Client: The target is the PRC barrel domain of ribosome maturation factor RimM from Clostridium novyi.

Target sequence: EDCYYEADIVGCTVYDENEKQLGNIDEIIHTGSNDVYWIKGPNELLIPAIKSVIVDIDVNNKKIIIKPLEVW

Starting minibinder: SIVMEIFELAKKMPKKYRRDFYNIYRRYPGSERKFLKYAKALLVVNFYEYRKDPKLSKDIKKMFKKLNVNIFIN

Predicted starting complex, target first:
């Protein structure tokens, strides 16, 4: 039910819940367990594609919203 | 070398994750840059899995800092 084609996700613009634009999905890395979204923007950001991180995916508008996160 | 340090860290992980690093290394022979790309992703997944283990999570955080990569953690 939460299954998305890779082509639907790559290129999506990523925002946090505060409407800050973080970048665009450049690639999906398949690790054997959870996928990792590689986000290209002002800073390179790697996020696991899990429900505790992904707030919403809107493939029609190519928009993904993620929770504000700790970054190092 | 950073590649060797990643494998030393992988030795502290369950065998299935250690094998994943080995498989990535074998898949991209002669390309440290490509190995590091996938190794970073695998470390992110492993960090999420083991963030409650203070010793292993600390070692993974140190590796992220060495790789100078901004990563997402929840």
């Amino acid at each position: 039910e939460d299954c998305y084609y890779e082509a639907d996700i790559v290129g999506c613009t990523v925002y946090d819940e505060n409407e800050k634009q973080l970048g665009n999905i450049d690639e999906i890395i398949h690790t054997g367990s959870n996928d990792v979204y590689w986000i290209k923007g002002p800073n390179e950001l790697l996020i696991p594609a899990i429900k505790s991180v992904i707030v919403d995916i809107d493939v029609n508008n190519k928009k993904i919203i993620i929770k504000p996160l700790e970054v190092w | 070398s950073i590649v060797m340090e990643i494998f030393e860290l992988a030795k502290k992980m369950p065998k299935k994750y250690r094998r994943d690093f080995y498989n990535i290394y074998r898949r991209y022979p002669g390309s440290e840059r490509k190995f590091l790309k996938y190794a970073k992703a695998l470390l992110v997944v492993n960090f999420y899995e083991y963030r409650k283990d203070p010793k292993l999570s600390k070692d993974i955080k140190k590796m992220f800092k060495k790789l100078n990569v901004n990563i997402f953690i929840n």

Consultant: Every structure and binding effect here is computed rather than measured.

Client: The binder's loop residue N70 touches target V71, and its F72 touches target L45, V53 and K67 through L69. I'm worried N70K/F72L might wreck binding. Should I be?

Consultant: No, predicted binding is about the same, and the parent stays. K70 shifts to target N43, while L72 loses L45 but keeps the other contacts, which may be enough.

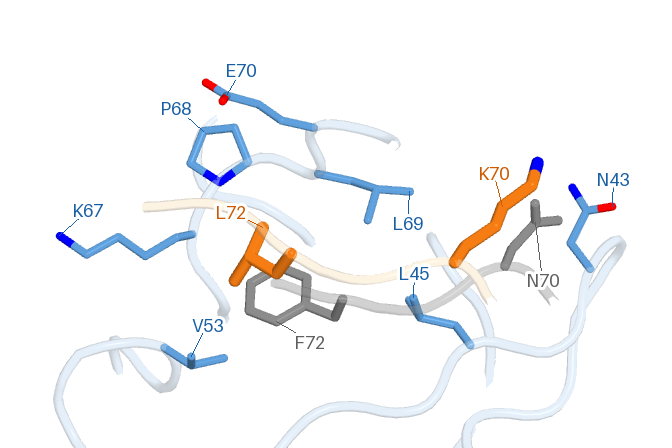
N70K/F72L, with old side chains gray, new ones orange, and target residues including N43, L45 and P68 blue. Here and below, any dashes link polar atoms that lie close in one sampled model; only those that persist from model to model count as bonds in the text.

Client: F47 in binder helix 3 and F64 in helix 4 both contact target W72. Is the F47Y/F64V design a stronger binder?

Consultant: No, it is predicted to bind about as well, so neither mutation is kept. Both replacements still reach that tryptophan, suggesting some latitude in shape.

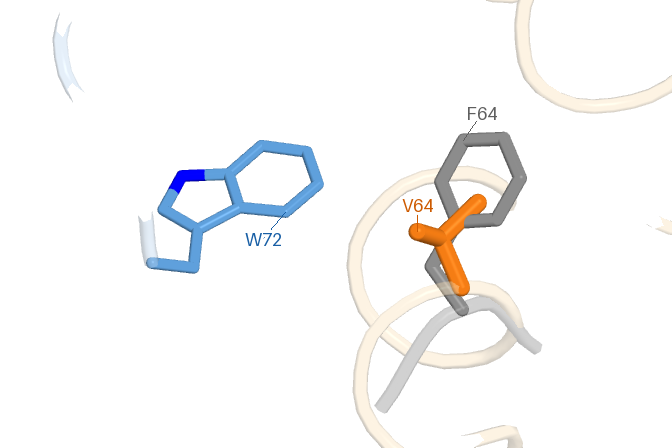
F64V beside target W72.

Client: Binder K37, in helix 3, forms a salt bridge with target E27 and leans on W38. Its loop residue V69 grazes target L46 and W72. Is binding worse or better with K37F/V69E?

Consultant: Worse in the prediction, with no reliable bound arrangement. Phenylalanine cannot form the salt bridge, and glutamate brings charge near hydrophobic groups, so either could be responsible.

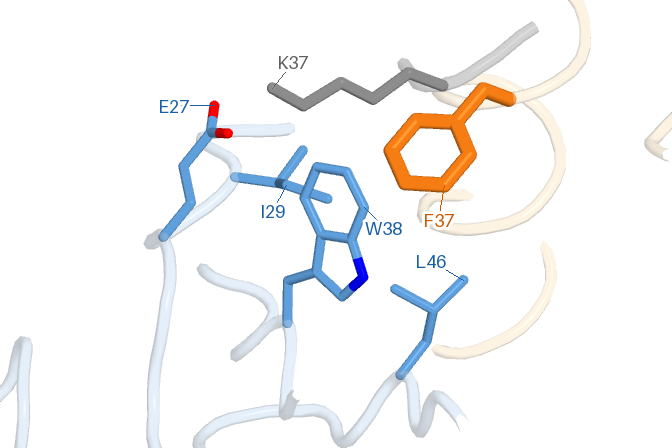
K37F with target E27, I29 and W38.

Client: A41 in binder helix 3 sits against target I29 and V36. Should I worry about A41M?

Consultant: Yes, binding is predicted to worsen, and the binder's placement becomes uncertain. Methionine probably needs more room than this spot offers.

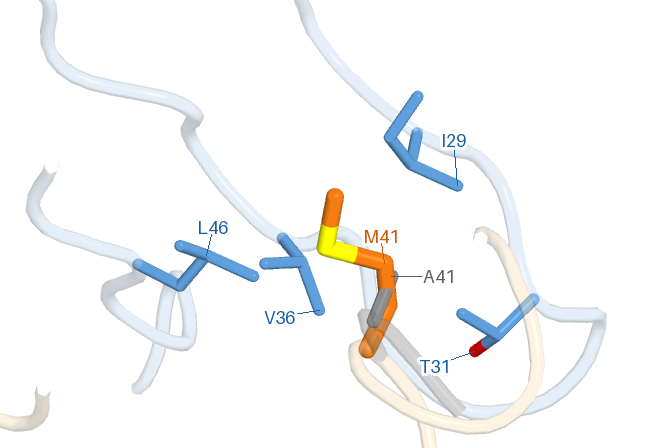
A41M near target I29 and V36.

Client: A41L/I71T changes that same alanine and a binder loop residue touching target W72. Does it bind more strongly?

Consultant: No, it is predicted to be weaker, with no dependable complex. Leucine may crowd the target, though losing the hydrophobic isoleucine could also matter.

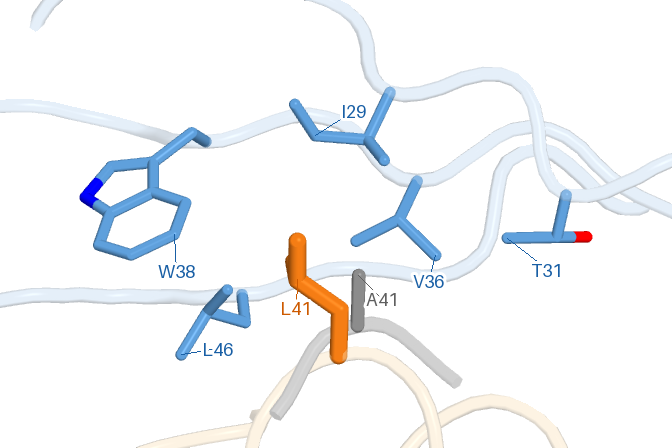
A41L among target I29, V36 and W38.

Client: D20 in binder helix 2 brushes target T31, while Y38 in helix 3 hydrogen-bonds to target E27 and contacts I29. Is binding worse or better with D20L/Y38H?

Consultant: Better, as modelled, and this becomes the parent. L20 meets target G32, and H38 keeps I29 without the hydrogen bond. Binder Y48 gains target L69, while binder N70 and I71 lose their contacts. Removing a negative charge near an acidic target may help, but neither mutation can be credited alone.

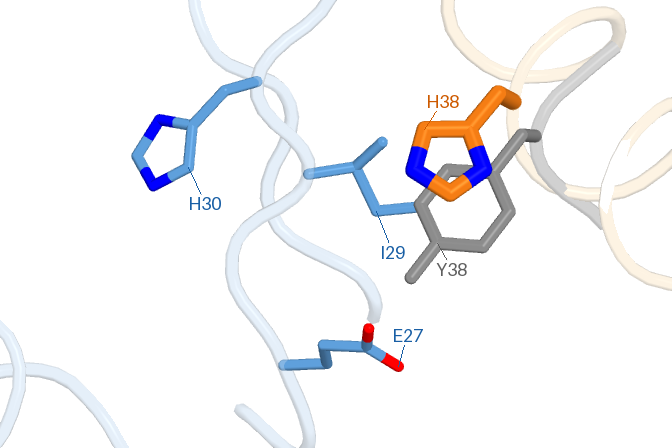
Y38H beside target E27, I29 and H30.

Client: Binder K37 now touches target I29 as well as E27 and W38, and A41 still faces target I29 and V36. Could K37R/A41V wreck binding?

Consultant: Yes, predicted binding is far worse, and no trustworthy arrangement emerges. Arginine preserves the charge, so I suspect the branched valine, although the effects aren't separated.

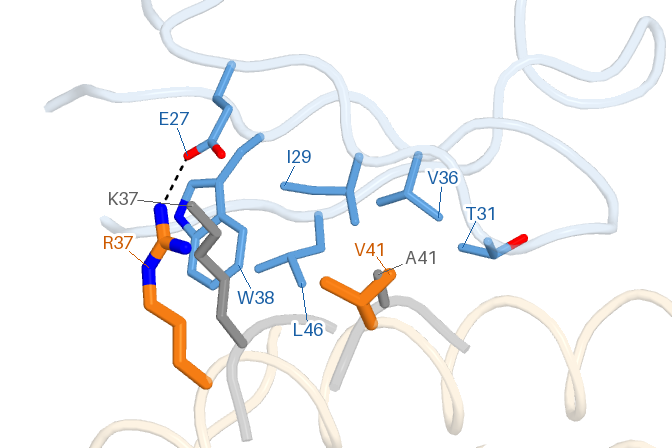
K37R/A41V with target E27, I29, V36 and W38.

Client: K61 in binder helix 4 lies against target W72. Is K61L a stronger binder?

Consultant: Yes, it is predicted to be stronger and becomes the parent. L61 touches the same tryptophan, whose ring plausibly suits a wholly nonpolar neighbor here.

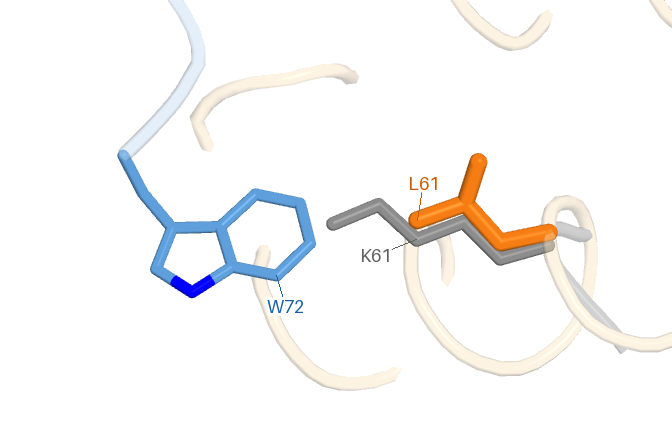
K61L next to target W72.

Client: Neither N46 in binder helix 3 nor P54 in helix 4 contacts the target consistently. Is binding worse or better with N46V/P54R?

Consultant: Better by prediction, so both join the parent. R54 reaches target W72, V46 still has no steady contact, and binder R51 loses a hydrogen bond to the target's E70 backbone. Arginine against the ring, or removing proline from a helix, might help, but valine's share is unknown.

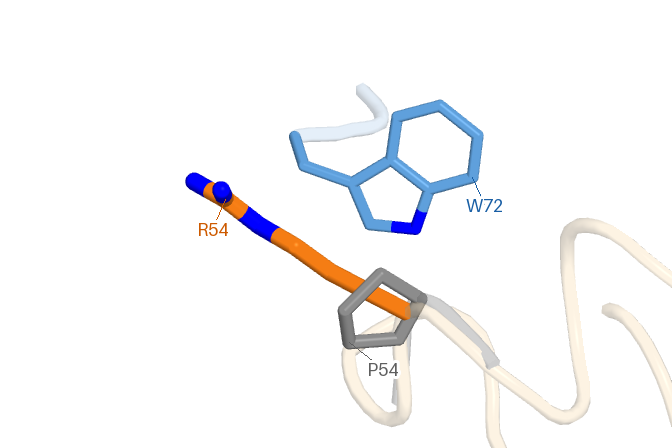
P54R beside target W72.

Client: In this parent, binder N70 touches target L45 and hydrogen-bonds to the backbones of E44 and L46. A41 remains against target I29 and V36. Should A41I/N70H worry me?

Consultant: Yes, binding is expected to be far worse, and the complex cannot be placed reliably. Isoleucine may overfill the alanine's space, while histidine may disturb the loop's hydrogen bonds.

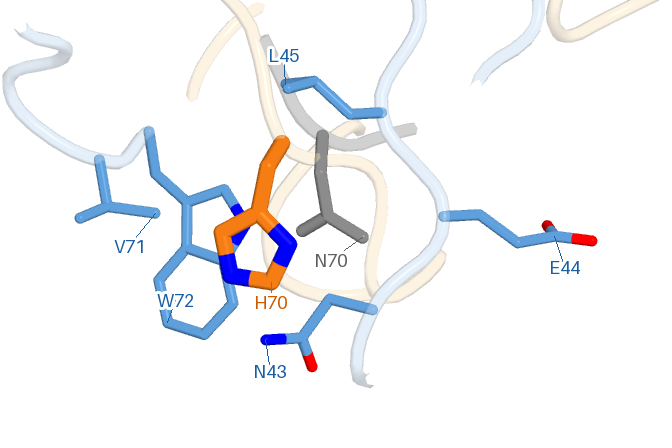
N70H near target N43, E44 and L45.

Client: A41T/V45E replaces that alanine and another helix 3 residue, which touches target N34. Is this design stronger?

Consultant: No, it is predicted to be weaker. T41 keeps the alanine's contacts and hydrogen-bonds to target W38, while E45 bonds to the target backbone at G32 and S33. Binder K40 and N74 gain contacts, but L20 and H38 lose theirs. The new bonds may not repay the cost of taking polar groups out of water.

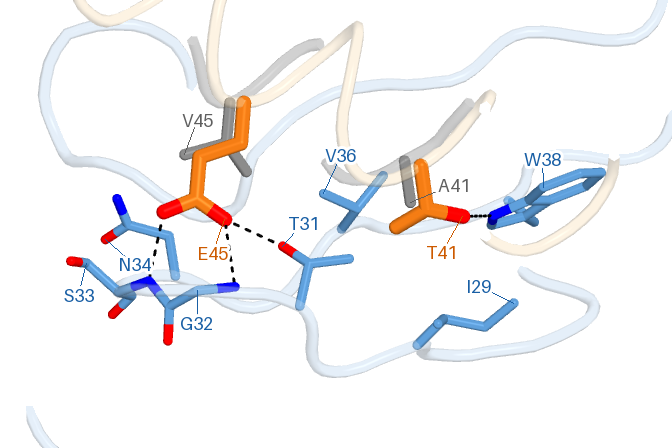
A41T/V45E with target G32, S33, V36 and W38.

Client: Binder loop residue R51 touches target L69 and uses its backbone to bond with W72. Binder F72 now contacts target D16, L22, L45 and I66 through P68. Is binding worse or better with R51P/F72L?

Consultant: Neither; the prediction is about unchanged, and the parent stays. P51 only skims target W72, and binder F47 loses target V71. L72 retains target I66 through P68 and a backbone hydrogen bond with L69, which may matter more than what is lost.

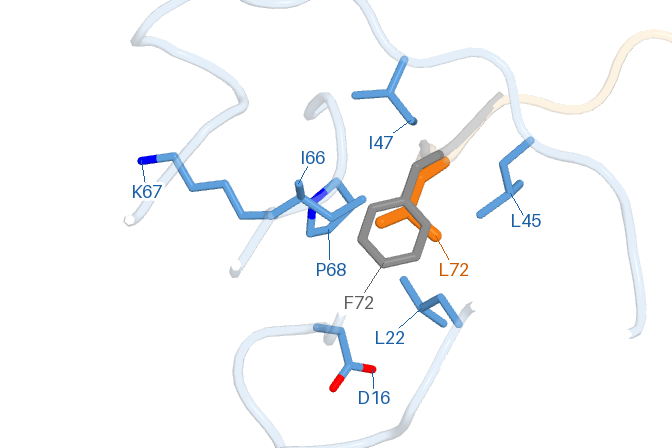
F72L among target D16, L22, L45 and I66.

Client: Binder K37 pairs with target E27, and L42, also in helix 3, rests on target T31. Should I fear K37R/L42F?

Consultant: Yes, binding is predicted to worsen. R37 forms salt bridges with both D26 and E27 of the target, and F42 keeps T31. However, binder L20 and H38 lose their contacts, and V45 trades target N34 for T31. The bulkier pair may nudge the helix out of place.

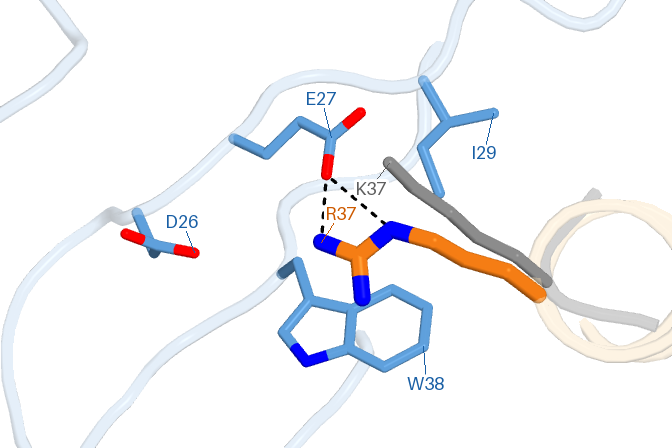
K37R beside target D26, E27 and W38.

Client: Binder R54 lies against target W72. Does R54K make a stronger binder?

Consultant: No, computed binding is similar, so arginine stays. Lysine keeps the contact, suggesting that either long, positive side chain serves.

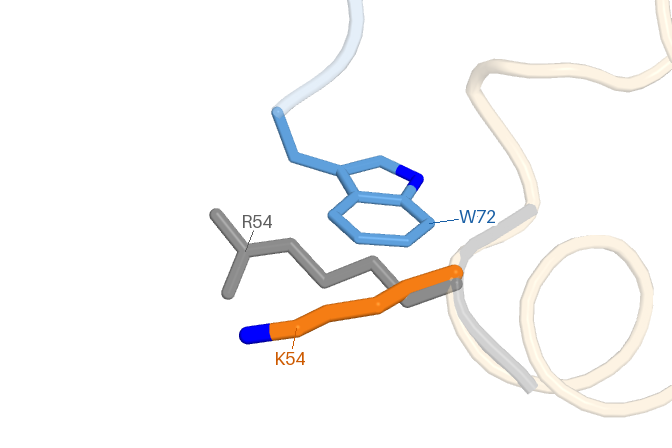
R54K next to target W72.

Client: What about F72L alone, in the target patch around L22, L45 and I66: worse or better?

Consultant: Neither, according to the prediction, and the parent stays. Leucine again gives up target D16, L22 and L45 but holds I66 through P68 and the L69 backbone bond. The aromatic ring appears dispensable.

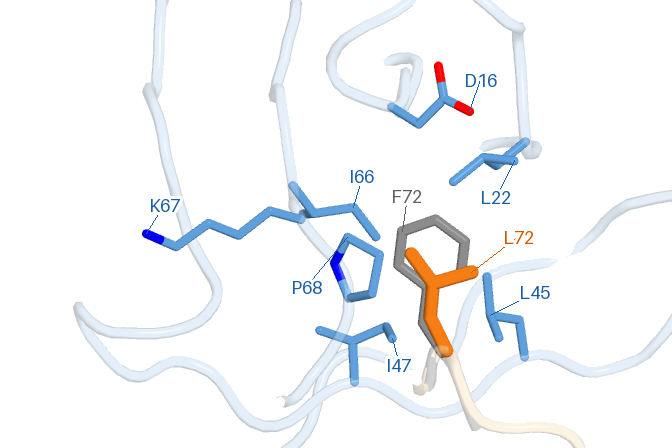
F72L with target L22, L45, I66 and P68.

Client: In the binder's loops, D53 has no regular target partner and I73 touches target V71. Might D53S/I73Q wreck binding?

Consultant: No, it seems to leave predicted binding alone, and it isn't kept. S53 remains unengaged, Q73 grazes target P68 and L69, and binder K37, F47 and N70 lose some packing. The contacts don't explain why this costs so little.

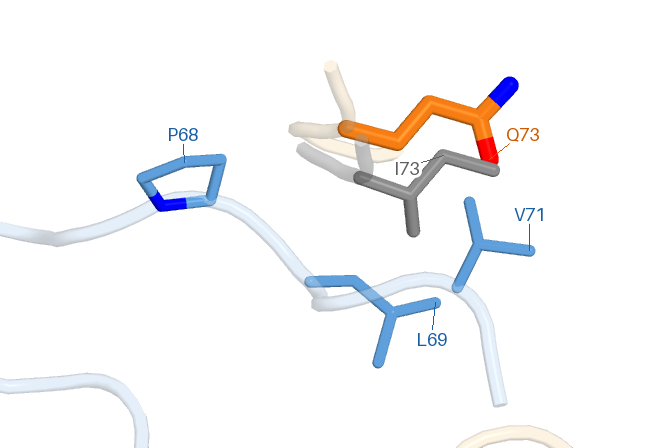
I73Q near target P68, L69 and V71.

Client: Y48 in binder helix 3 contacts target P48, V53 and L69, while the binder's loop residue K52 brushes target W72. Is Y48I/K52A stronger?

Consultant: No, it is modelled as weaker. I48 touches target P48 and I50 but not V53 or L69, and A52 still only brushes the tryptophan. Binder L20 and L42 lose contacts, despite gains elsewhere, including a salt bridge from K40 to target E44. Losing tyrosine's broad ring is a plausible cause, though K52A may contribute.

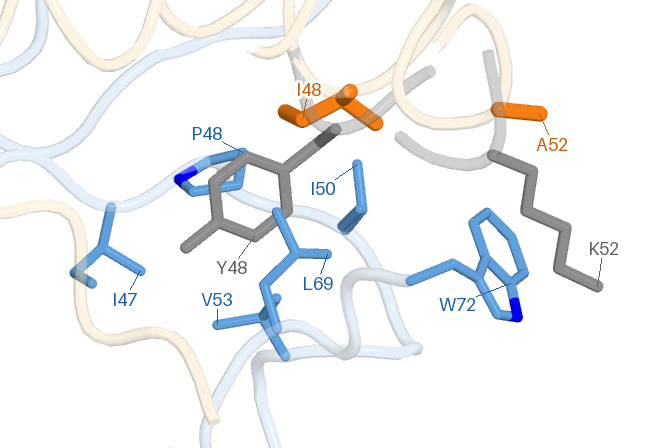
Y48I/K52A with target P48, I50, V53, L69 and W72.

Client: Which design is best overall?

Consultant: The one carrying D20L/Y38H/N46V/P54R/K61L. It is predicted to bind far better than the start, with a confidently modelled interface.

Its sequence: SIVMEIFELAKKMPKKYRRLFYNIYRRYPGSERKFLKHAKALLVVVFYEYRKDRKLSKDILKMFKKLNVNIFIN

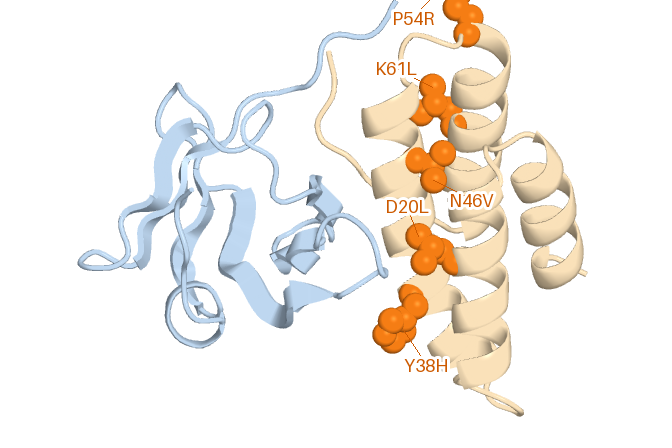
The whole final complex, with the target pale blue, the binder pale orange and side chains that differ from the start as orange spheres.

Client: So what does this target want from a binder?

Consultant: The predictions favor helix 3 lying close against the target's strands, with lysine at 37 for target E27, alanine at 41 against I29 and V36, nonpolar residues at 42, 44 and 45, and tyrosine at 48. Leucine at 20 and histidine at 38 are favored as a pair.

Around target W72, they favor leucine at binder position 61 and arginine or lysine at 54, seen together with valine at 46. The binder's tail hydrogen-bonds to the target backbone through positions 70, 72 and 74, with phenylalanine or leucine acceptable at 72.

Above all, they argue against enlarging binder A41, since every design that does so fares worse. With less certainty, because the mutations come paired, they also disfavor replacing binder K37 or Y48, adding bulk at 42, or putting a negative charge at 45.